Scientist: The target is the bacterial ribosomal silencing factor RsfS: MQDTRDILKLVAETLQEKKGSDIMILEVKDLTLITDYFVIATGNSRIQVQALARHVEEKLEEQGIRPFRVEGLQEAQWVLMDYGTVVVHIFLPEQRQYYNLERLWGDARVITDLIDPV
The starting nanobody, numbered sequentially like the target, is: QVQLVETGGGLVQPGGSLKLSCAASGSISSFYLLGWYRQAPGKQRELVATMLLGAFIYSEDSVKGRFTISRDNAKNTVYLQMNSLKPEDTAVYYCNAVRLSYGVDEYWGQGTQVTVSS

Predicted structure:
Amino acid sequence: MQDTRDILKLVAETLQEKKGSDIMILEVKDLTLITDYFVIATGNSRIQVQALARHVEEKLEEQGIRPFRVEGLQEAQWVLMDYGTVVVHIFLPEQRQYYNLERLWGDARVITDLIDPV
Amino acid sequence: QVQLVETGGGLVQPGGSLKLSCAASGSISSFYLLGWYRQAPGKQRELVATMLLGAFIYSEDSVKGRFTISRDNAKNTVYLQMNSLKPEDTAVYYCNAVRLSYGVDEYWGQGTQVTVSS
Repeated sequence: MQDTRDILKLVAETLQEKKGSDIMILEVKDLTLITDYFVIATGNSRIQVQALARHVEEKLEEQGIRPFRVEGLQEAQWVLMDYGTVVVHIFLPEQRQYYNLERLWGDARVITDLIDPV
Repeated sequence: QVQLVETGGGLVQPGGSLKLSCAASGSISSFYLLGWYRQAPGKQRELVATMLLGAFIYSEDSVKGRFTISRDNAKNTVYLQMNSLKPEDTAVYYCNAVRLSYGVDEYWGQGTQVTVSS
């Protein structure tokens, strides 16, 4: 998969299928040079955070896509999965509120067309 | 275990400049967030500037255009260049670093006082 949009779609679909909550996609390419998109999601337990991360990794690997790195998976308070143009963040609720990455990117565009309506 | 030590604070006249340094006892290249916070008397600690993934830079609106965060990986040091200082910039300035490994490792320095006064 060579299209960033395809990566975003697979990640968003997987997180939704596995019941991740508060899924948000932020377009940051105009704000930084490191990546183009953040995908942010919440799992309600350490086990769910780990499961969300592993399912994302499995789904992308089925398409031949491996992350440059995955951090934080063992304790699963904040998992970071770096796919280059897409960086996935999966938090426990308390860490999501504390680090509040959305606030840091207040000018970022929110991508809504890949997230099913509630 | 990482120790953070801030230096460079002091007394400065309005309109002046200071450069704060935060020396780390270990490599800073592994930290996802490197940042500067400040706390004025009687107020809550607030974010001043942060650097995500070593390159993405965010500054609060009140300091945008005046303060610049940077780093030197070879010296394991994070900097805050503060220009056009105002009396409302008076505070204790704290260095912060966050790393993901097993979990979330967050470190704070002891702080350095900045006083902007005639």

Colleague: All structures and binding outcomes here are computed by a prediction model, not measured.

Scientist: What do the replacements p.Ser101Gln and p.Gly103His do in the binder's CDR3?

Colleague: Predicted binding is weaker, so the starting sequence remains the working design. Ser101 makes a backbone hydrogen bond with target Gly72, and Gly103 grazes target Glu75. The variant has no reliable placement, perhaps because larger side chains crowd this loop.

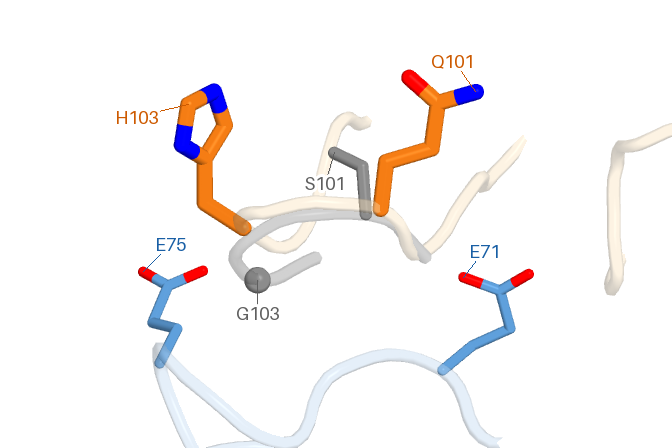
p.Ser101Gln and p.Gly103His near target Glu71 and Glu75, with old side chains gray, new ones orange and target residues blue. Only one of the repeated predictions is pictured each time, with dashes for its possible hydrogen bonds; the text counts only contacts that most of the models share.

Scientist: And p.Leu52Pro in CDR2 with p.Tyr102Arg in CDR3?

Colleague: Predicted affinity is higher, and both enter the working design. Proline keeps leucine's contact with target Trp105 but loses Phe38. Arginine retains tyrosine's backbone hydrogen bond to target Glu75 and adds backbone and side-chain bonds to Gln74. That may secure the loop, though neither replacement can be credited alone.

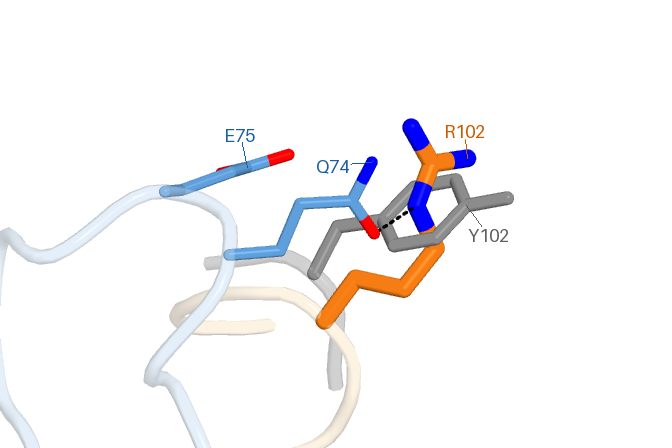
p.Tyr102Arg beside target Gln74 and Glu75.

Scientist: The next round pairs p.Tyr58Phe in CDR2 with p.Leu100Val in CDR3.

Colleague: Predicted binding is about the same, and neither is kept. Phenylalanine still rests against target Leu104 but lacks the hydroxyl that bonds to Arg103. Valine keeps target Glu71 and Trp78 while falling short of Leu80. The lost contacts seem dispensable here.

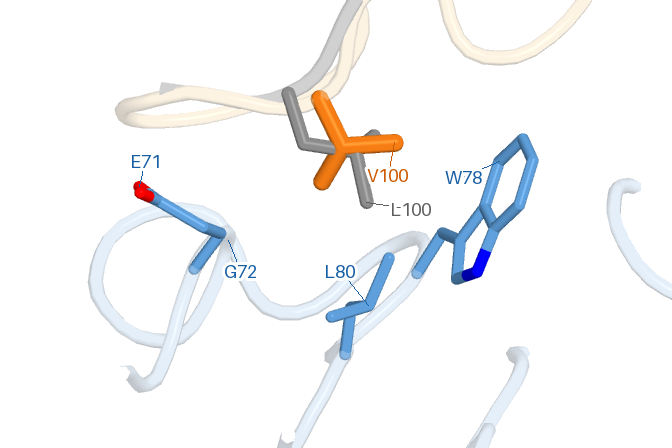
p.Leu100Val with target Glu71, Gly72, Trp78 and Leu80.

Scientist: What about p.Tyr58Ala?

Colleague: It is expected to be a much weaker binder and is dropped. No dependable arrangement emerges without tyrosine's contacts to target Arg103 and Leu104. Since phenylalanine is tolerated, the ring probably matters more than the hydroxyl.

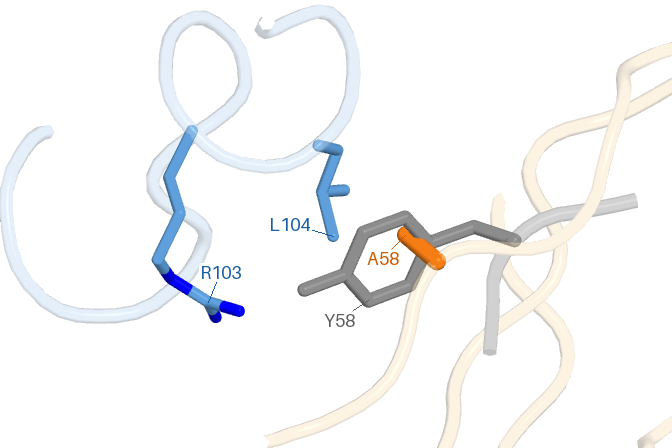
p.Tyr58Ala near target Arg103 and Leu104.

Scientist: How does p.Tyr32Asn fare in CDR1?

Colleague: Predicted affinity is essentially unchanged, so tyrosine stays. It lies against target Trp78, Leu80 and His89 and hydrogen-bonds to the histidine, whereas asparagine only brushes the area. New contacts, from binder Leu33 to target Trp78 and binder Pro52 to target Leu104, may compensate.

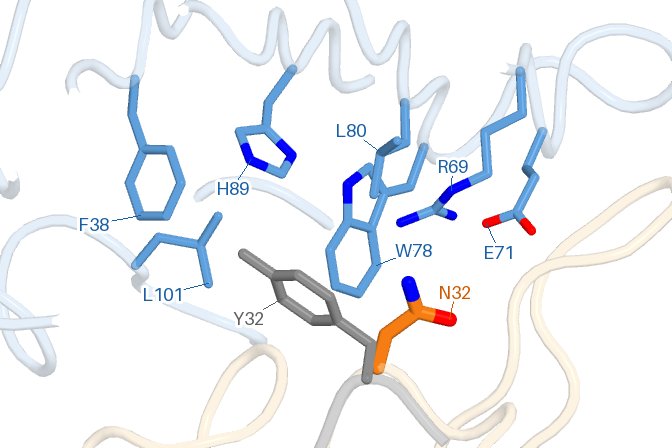
p.Tyr32Asn among target residues including Trp78, Leu80 and His89.

Scientist: And its neighbor, with p.Leu33Val?

Colleague: This is predicted to destabilize the complex greatly, so leucine stays. Leu33 meets target Tyr99, while the valine variant cannot be placed with confidence. A shorter side chain may fail to reach that aromatic surface.

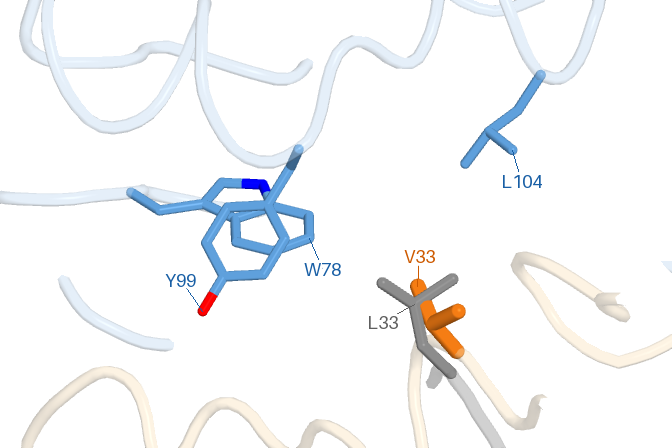
p.Leu33Val near target Trp78, Tyr99 and Leu104.

Scientist: What happens with p.Phe56Arg in CDR2?

Colleague: Predicted binding is stronger, and Arg56 joins the working design. Phenylalanine touches target Leu31 and Trp105. Arginine gives up Leu31 but keeps Trp105, hydrogen-bonds to the target's Leu104 backbone and forms a salt bridge with Asp107. Its long stem and charged tip seem suited to an aromatic residue with an acid nearby.

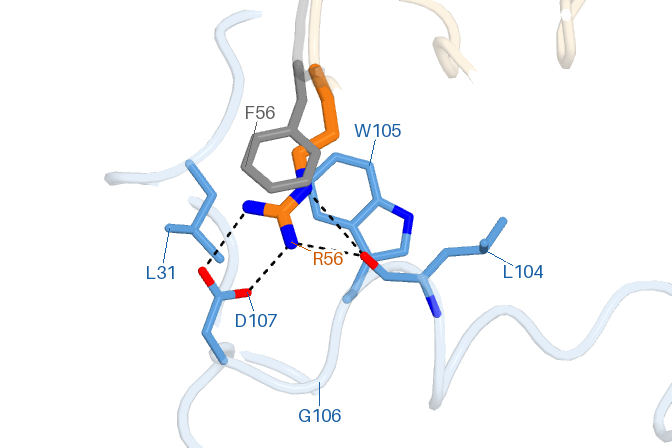
p.Phe56Arg with target Leu31, Leu104, Trp105 and Asp107.

Scientist: Now p.Leu100Tyr with p.Ser101Gln, both in CDR3?

Colleague: Predicted affinity is far lower, and both are discarded. The original pair lies against target Glu71, Trp78 and Leu80 and bonds to the Gly72 backbone; the new pair yields no trustworthy complex. Both rounds containing Gln101 fare poorly, but neither isolates it.

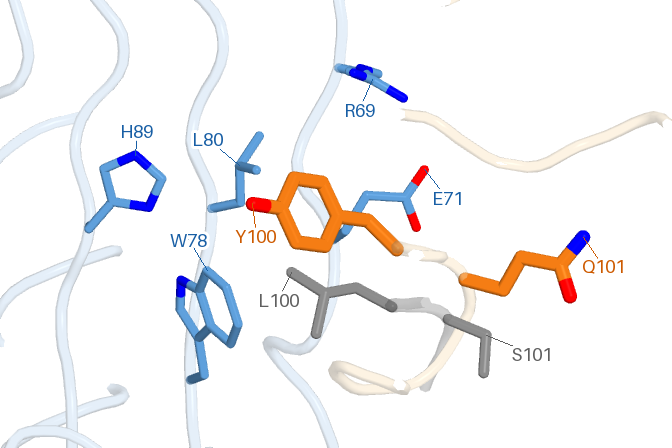
p.Leu100Tyr and p.Ser101Gln near target Glu71, Trp78 and Leu80.

Scientist: What does p.Glu106Asp do, further along CDR3?

Colleague: It is predicted to stabilize the complex and is carried forward. Glutamate hydrogen-bonds to target Tyr98 and Tyr99 and leans on Tyr98, while aspartate keeps only the Tyr99 bond. The contacts don't explain the gain.

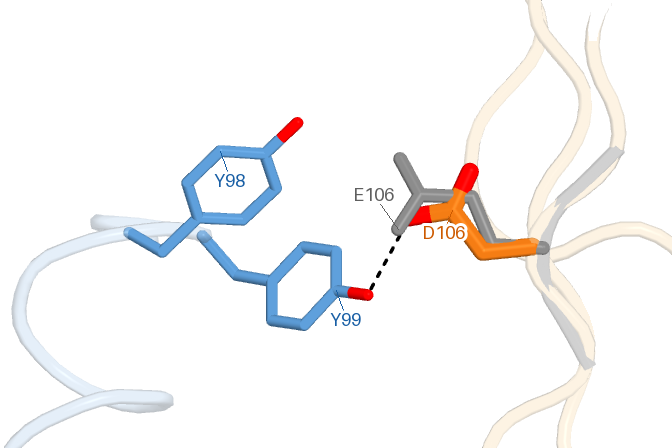
p.Glu106Asp beside target Tyr98 and Tyr99.

Scientist: How about p.Arg56Tyr with p.Tyr58Gln?

Colleague: Predicted binding is much weaker, so neither is adopted. Tyr56 turns to target Leu31, giving up Trp105 and the Asp107 salt bridge. Gln58 bonds to the target's Leu104 backbone but loses the ring contacts with Arg103 and Leu104. Binder Leu33 also leaves target Tyr99, suggesting a wider shift.

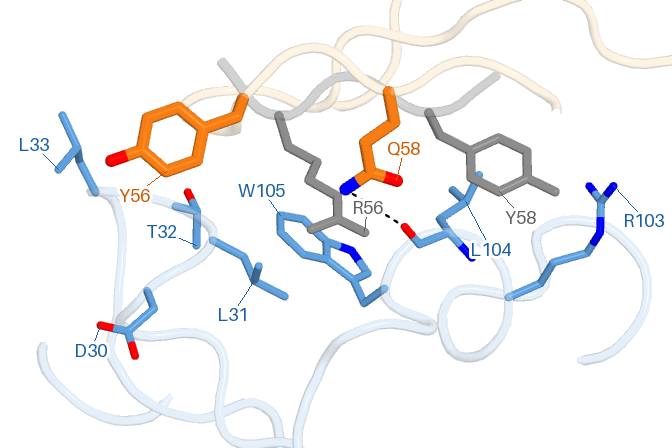
p.Arg56Tyr and p.Tyr58Gln near target Leu31, Arg103, Leu104 and Trp105.

Scientist: And p.Arg56Ile alone?

Colleague: Predicted affinity is lower, and arginine stays. Isoleucine contacts target Leu31 and Trp105, as phenylalanine does, but cannot bond to Asp107 or the Leu104 backbone. Nonpolar contact apparently doesn't make up for those polar links.

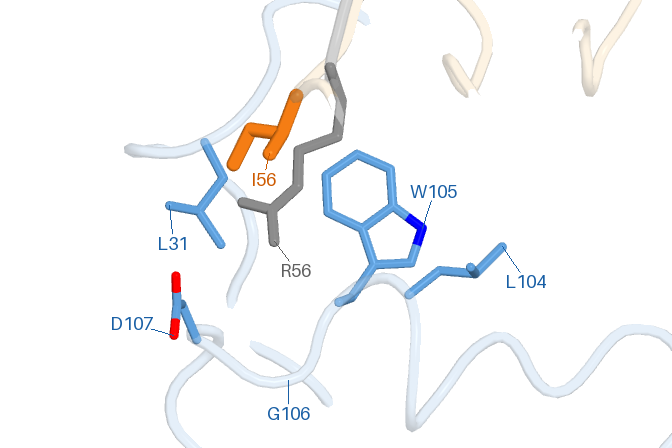
p.Arg56Ile with target Leu31, Leu104, Trp105 and Asp107.

Scientist: Next comes p.Arg56Gln with p.Gly103Lys.

Colleague: That variant is expected to be a far weaker binder and is set aside. Its position on the target is uncertain. Glutamine lacks the charge to pair with target Asp107, and lysine adds bulk where glycine skims target Gly72 and Glu75. Either could be responsible.

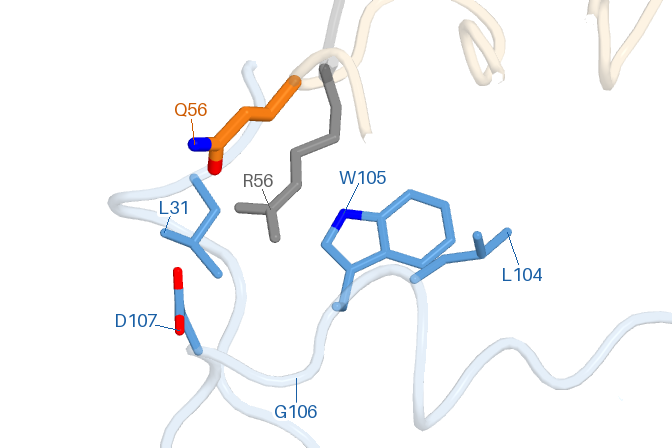
p.Arg56Gln near target Leu104, Trp105 and Asp107.

Scientist: What about p.Val104Thr in CDR3?

Colleague: It is predicted to destabilize the complex, so valine remains. Valine sits against target Trp78 and Tyr99. Threonine keeps Tyr99 and gains a backbone hydrogen bond to target Glu75, but loses Trp78. A hydroxyl probably suits this aromatic patch less well than a methyl group.

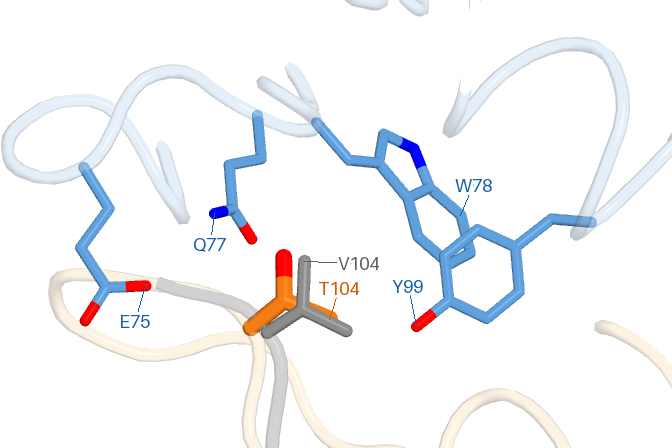
p.Val104Thr with target Glu75, Gln77, Trp78 and Tyr99.

Scientist: And p.Arg56Leu with p.Tyr58Phe?

Colleague: Predicted binding is weaker, and the working design stands. Leucine keeps only target Trp105, while phenylalanine still touches target Arg103 and Leu104 without the hydrogen bond. Given the earlier tolerance of Phe58, losing arginine is the likelier cause.

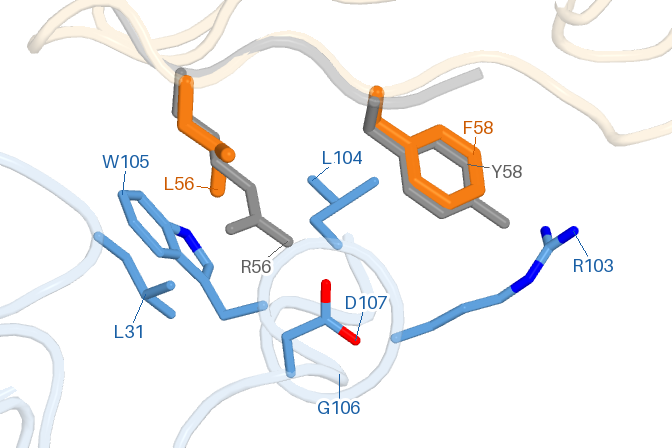
p.Arg56Leu and p.Tyr58Phe near target Arg103, Leu104, Trp105 and Asp107.

Scientist: How does p.Leu33Tyr combine with p.Arg56Ile?

Colleague: Predicted affinity drops sharply, and both are rejected. No credible complex remains to show new contacts. Ile56 alone costs less, so tyrosine may be too bulky where leucine meets target Tyr99.

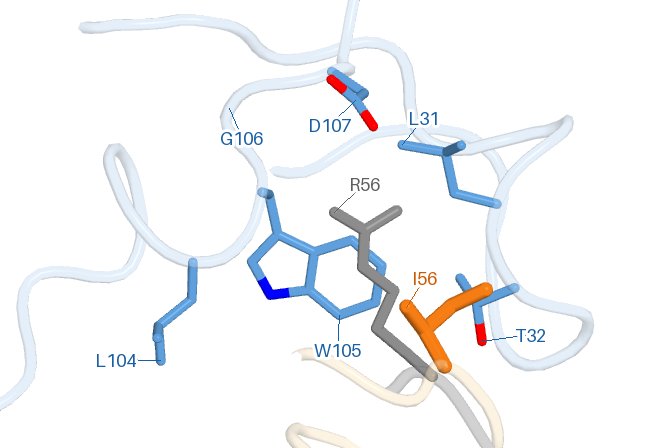
p.Arg56Ile near target Leu31, Thr32, Trp105 and Asp107.

Scientist: What about p.Leu53Phe in CDR2 with p.Val104Ile in CDR3?

Colleague: The result is expected to be a stronger binder and becomes the working design. Leu53 touches only target Ile34, whereas phenylalanine also reaches Phe38, Leu80, His89 and Leu101. Isoleucine keeps target Trp78 and Tyr99 and adds Gln77. Both plausibly fill largely nonpolar space better, though their contributions can't be separated.

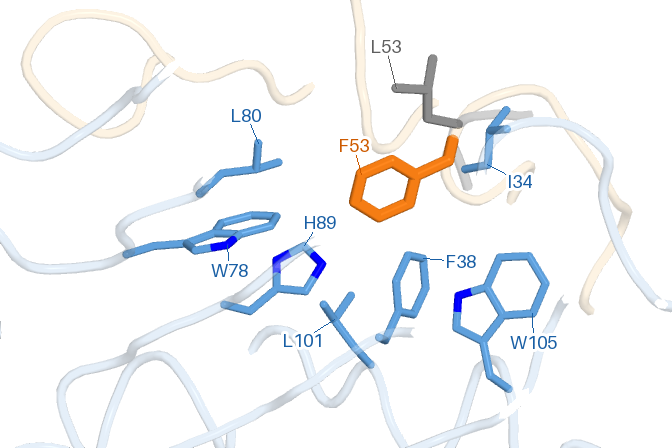
p.Leu53Phe among target Ile34, Phe38, Leu80, His89 and Leu101.

Scientist: And p.Leu33Val on this background?

Colleague: Predicted binding is weaker, so leucine is retained. It contacts target Trp78 and Tyr99, while valine holds no lasting contact, and binder Thr50 and Pro52 lose target Leu104. Again, reach seems to matter.

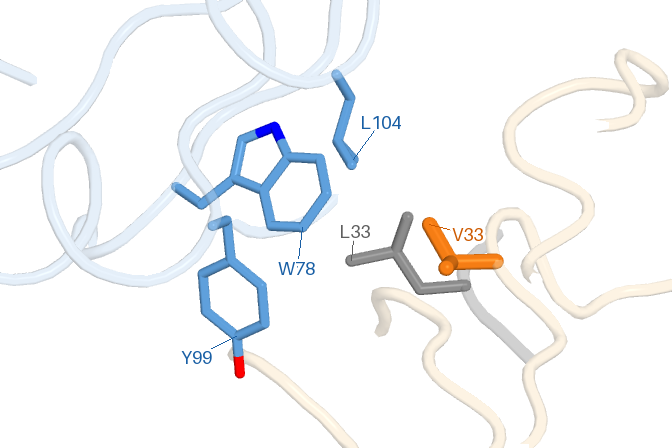
p.Leu33Val beside target Trp78, Tyr99 and Leu104.

Scientist: Which design is best overall?

Colleague: The one carrying p.Leu52Pro, p.Leu53Phe, p.Phe56Arg, p.Tyr102Arg, p.Val104Ile and p.Glu106Asp. Its predicted binding is far stronger than the starting nanobody's, and its interface is modelled with confidence.
Its sequence is: QVQLVETGGGLVQPGGSLKLSCAASGSISSFYLLGWYRQAPGKQRELVATMPFGARIYSEDSVKGRFTISRDNAKNTVYLQMNSLKPEDTAVYYCNAVRLSRGIDDYWGQGTQVTVSS

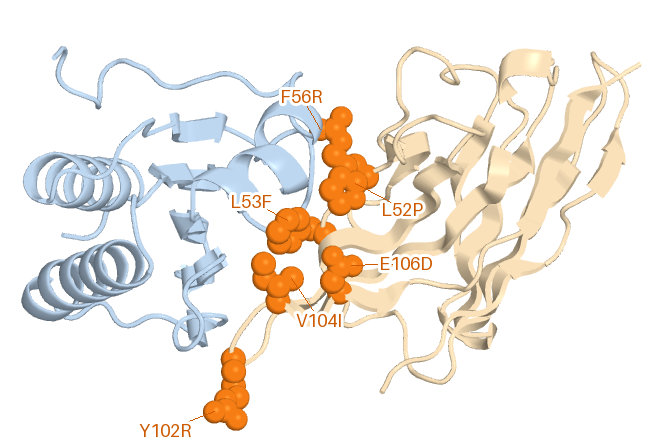
The whole final complex, with the target pale blue, the binder pale orange and side chains differing from the start as orange spheres.

Scientist: So what does this target want from a binder?

Colleague: The predictions favor well-fitted nonpolar side chains with polar links around them. Binder Leu33 and Ile104 cover target Trp78 and Tyr99, and Phe53 fills the patch around target Ile34 and Phe38. Binder position 58 needs an aromatic ring against target Leu104, and position 56 does best with arginine, spanning target Trp105 and Asp107. In CDR3, binder Ser101 and Arg102 bond to the target backbone at Gly72, Gln74 and Glu75, while Asp106 bonds to target Tyr99. Binder position 32 appears more forgiving.

They disfavor shortening binder Leu33, removing the ring at 58, putting an uncharged residue at 56 or making 104 polar. Enlarging binder Ser101 or Gly103 also looks risky, although that evidence comes only from paired replacements.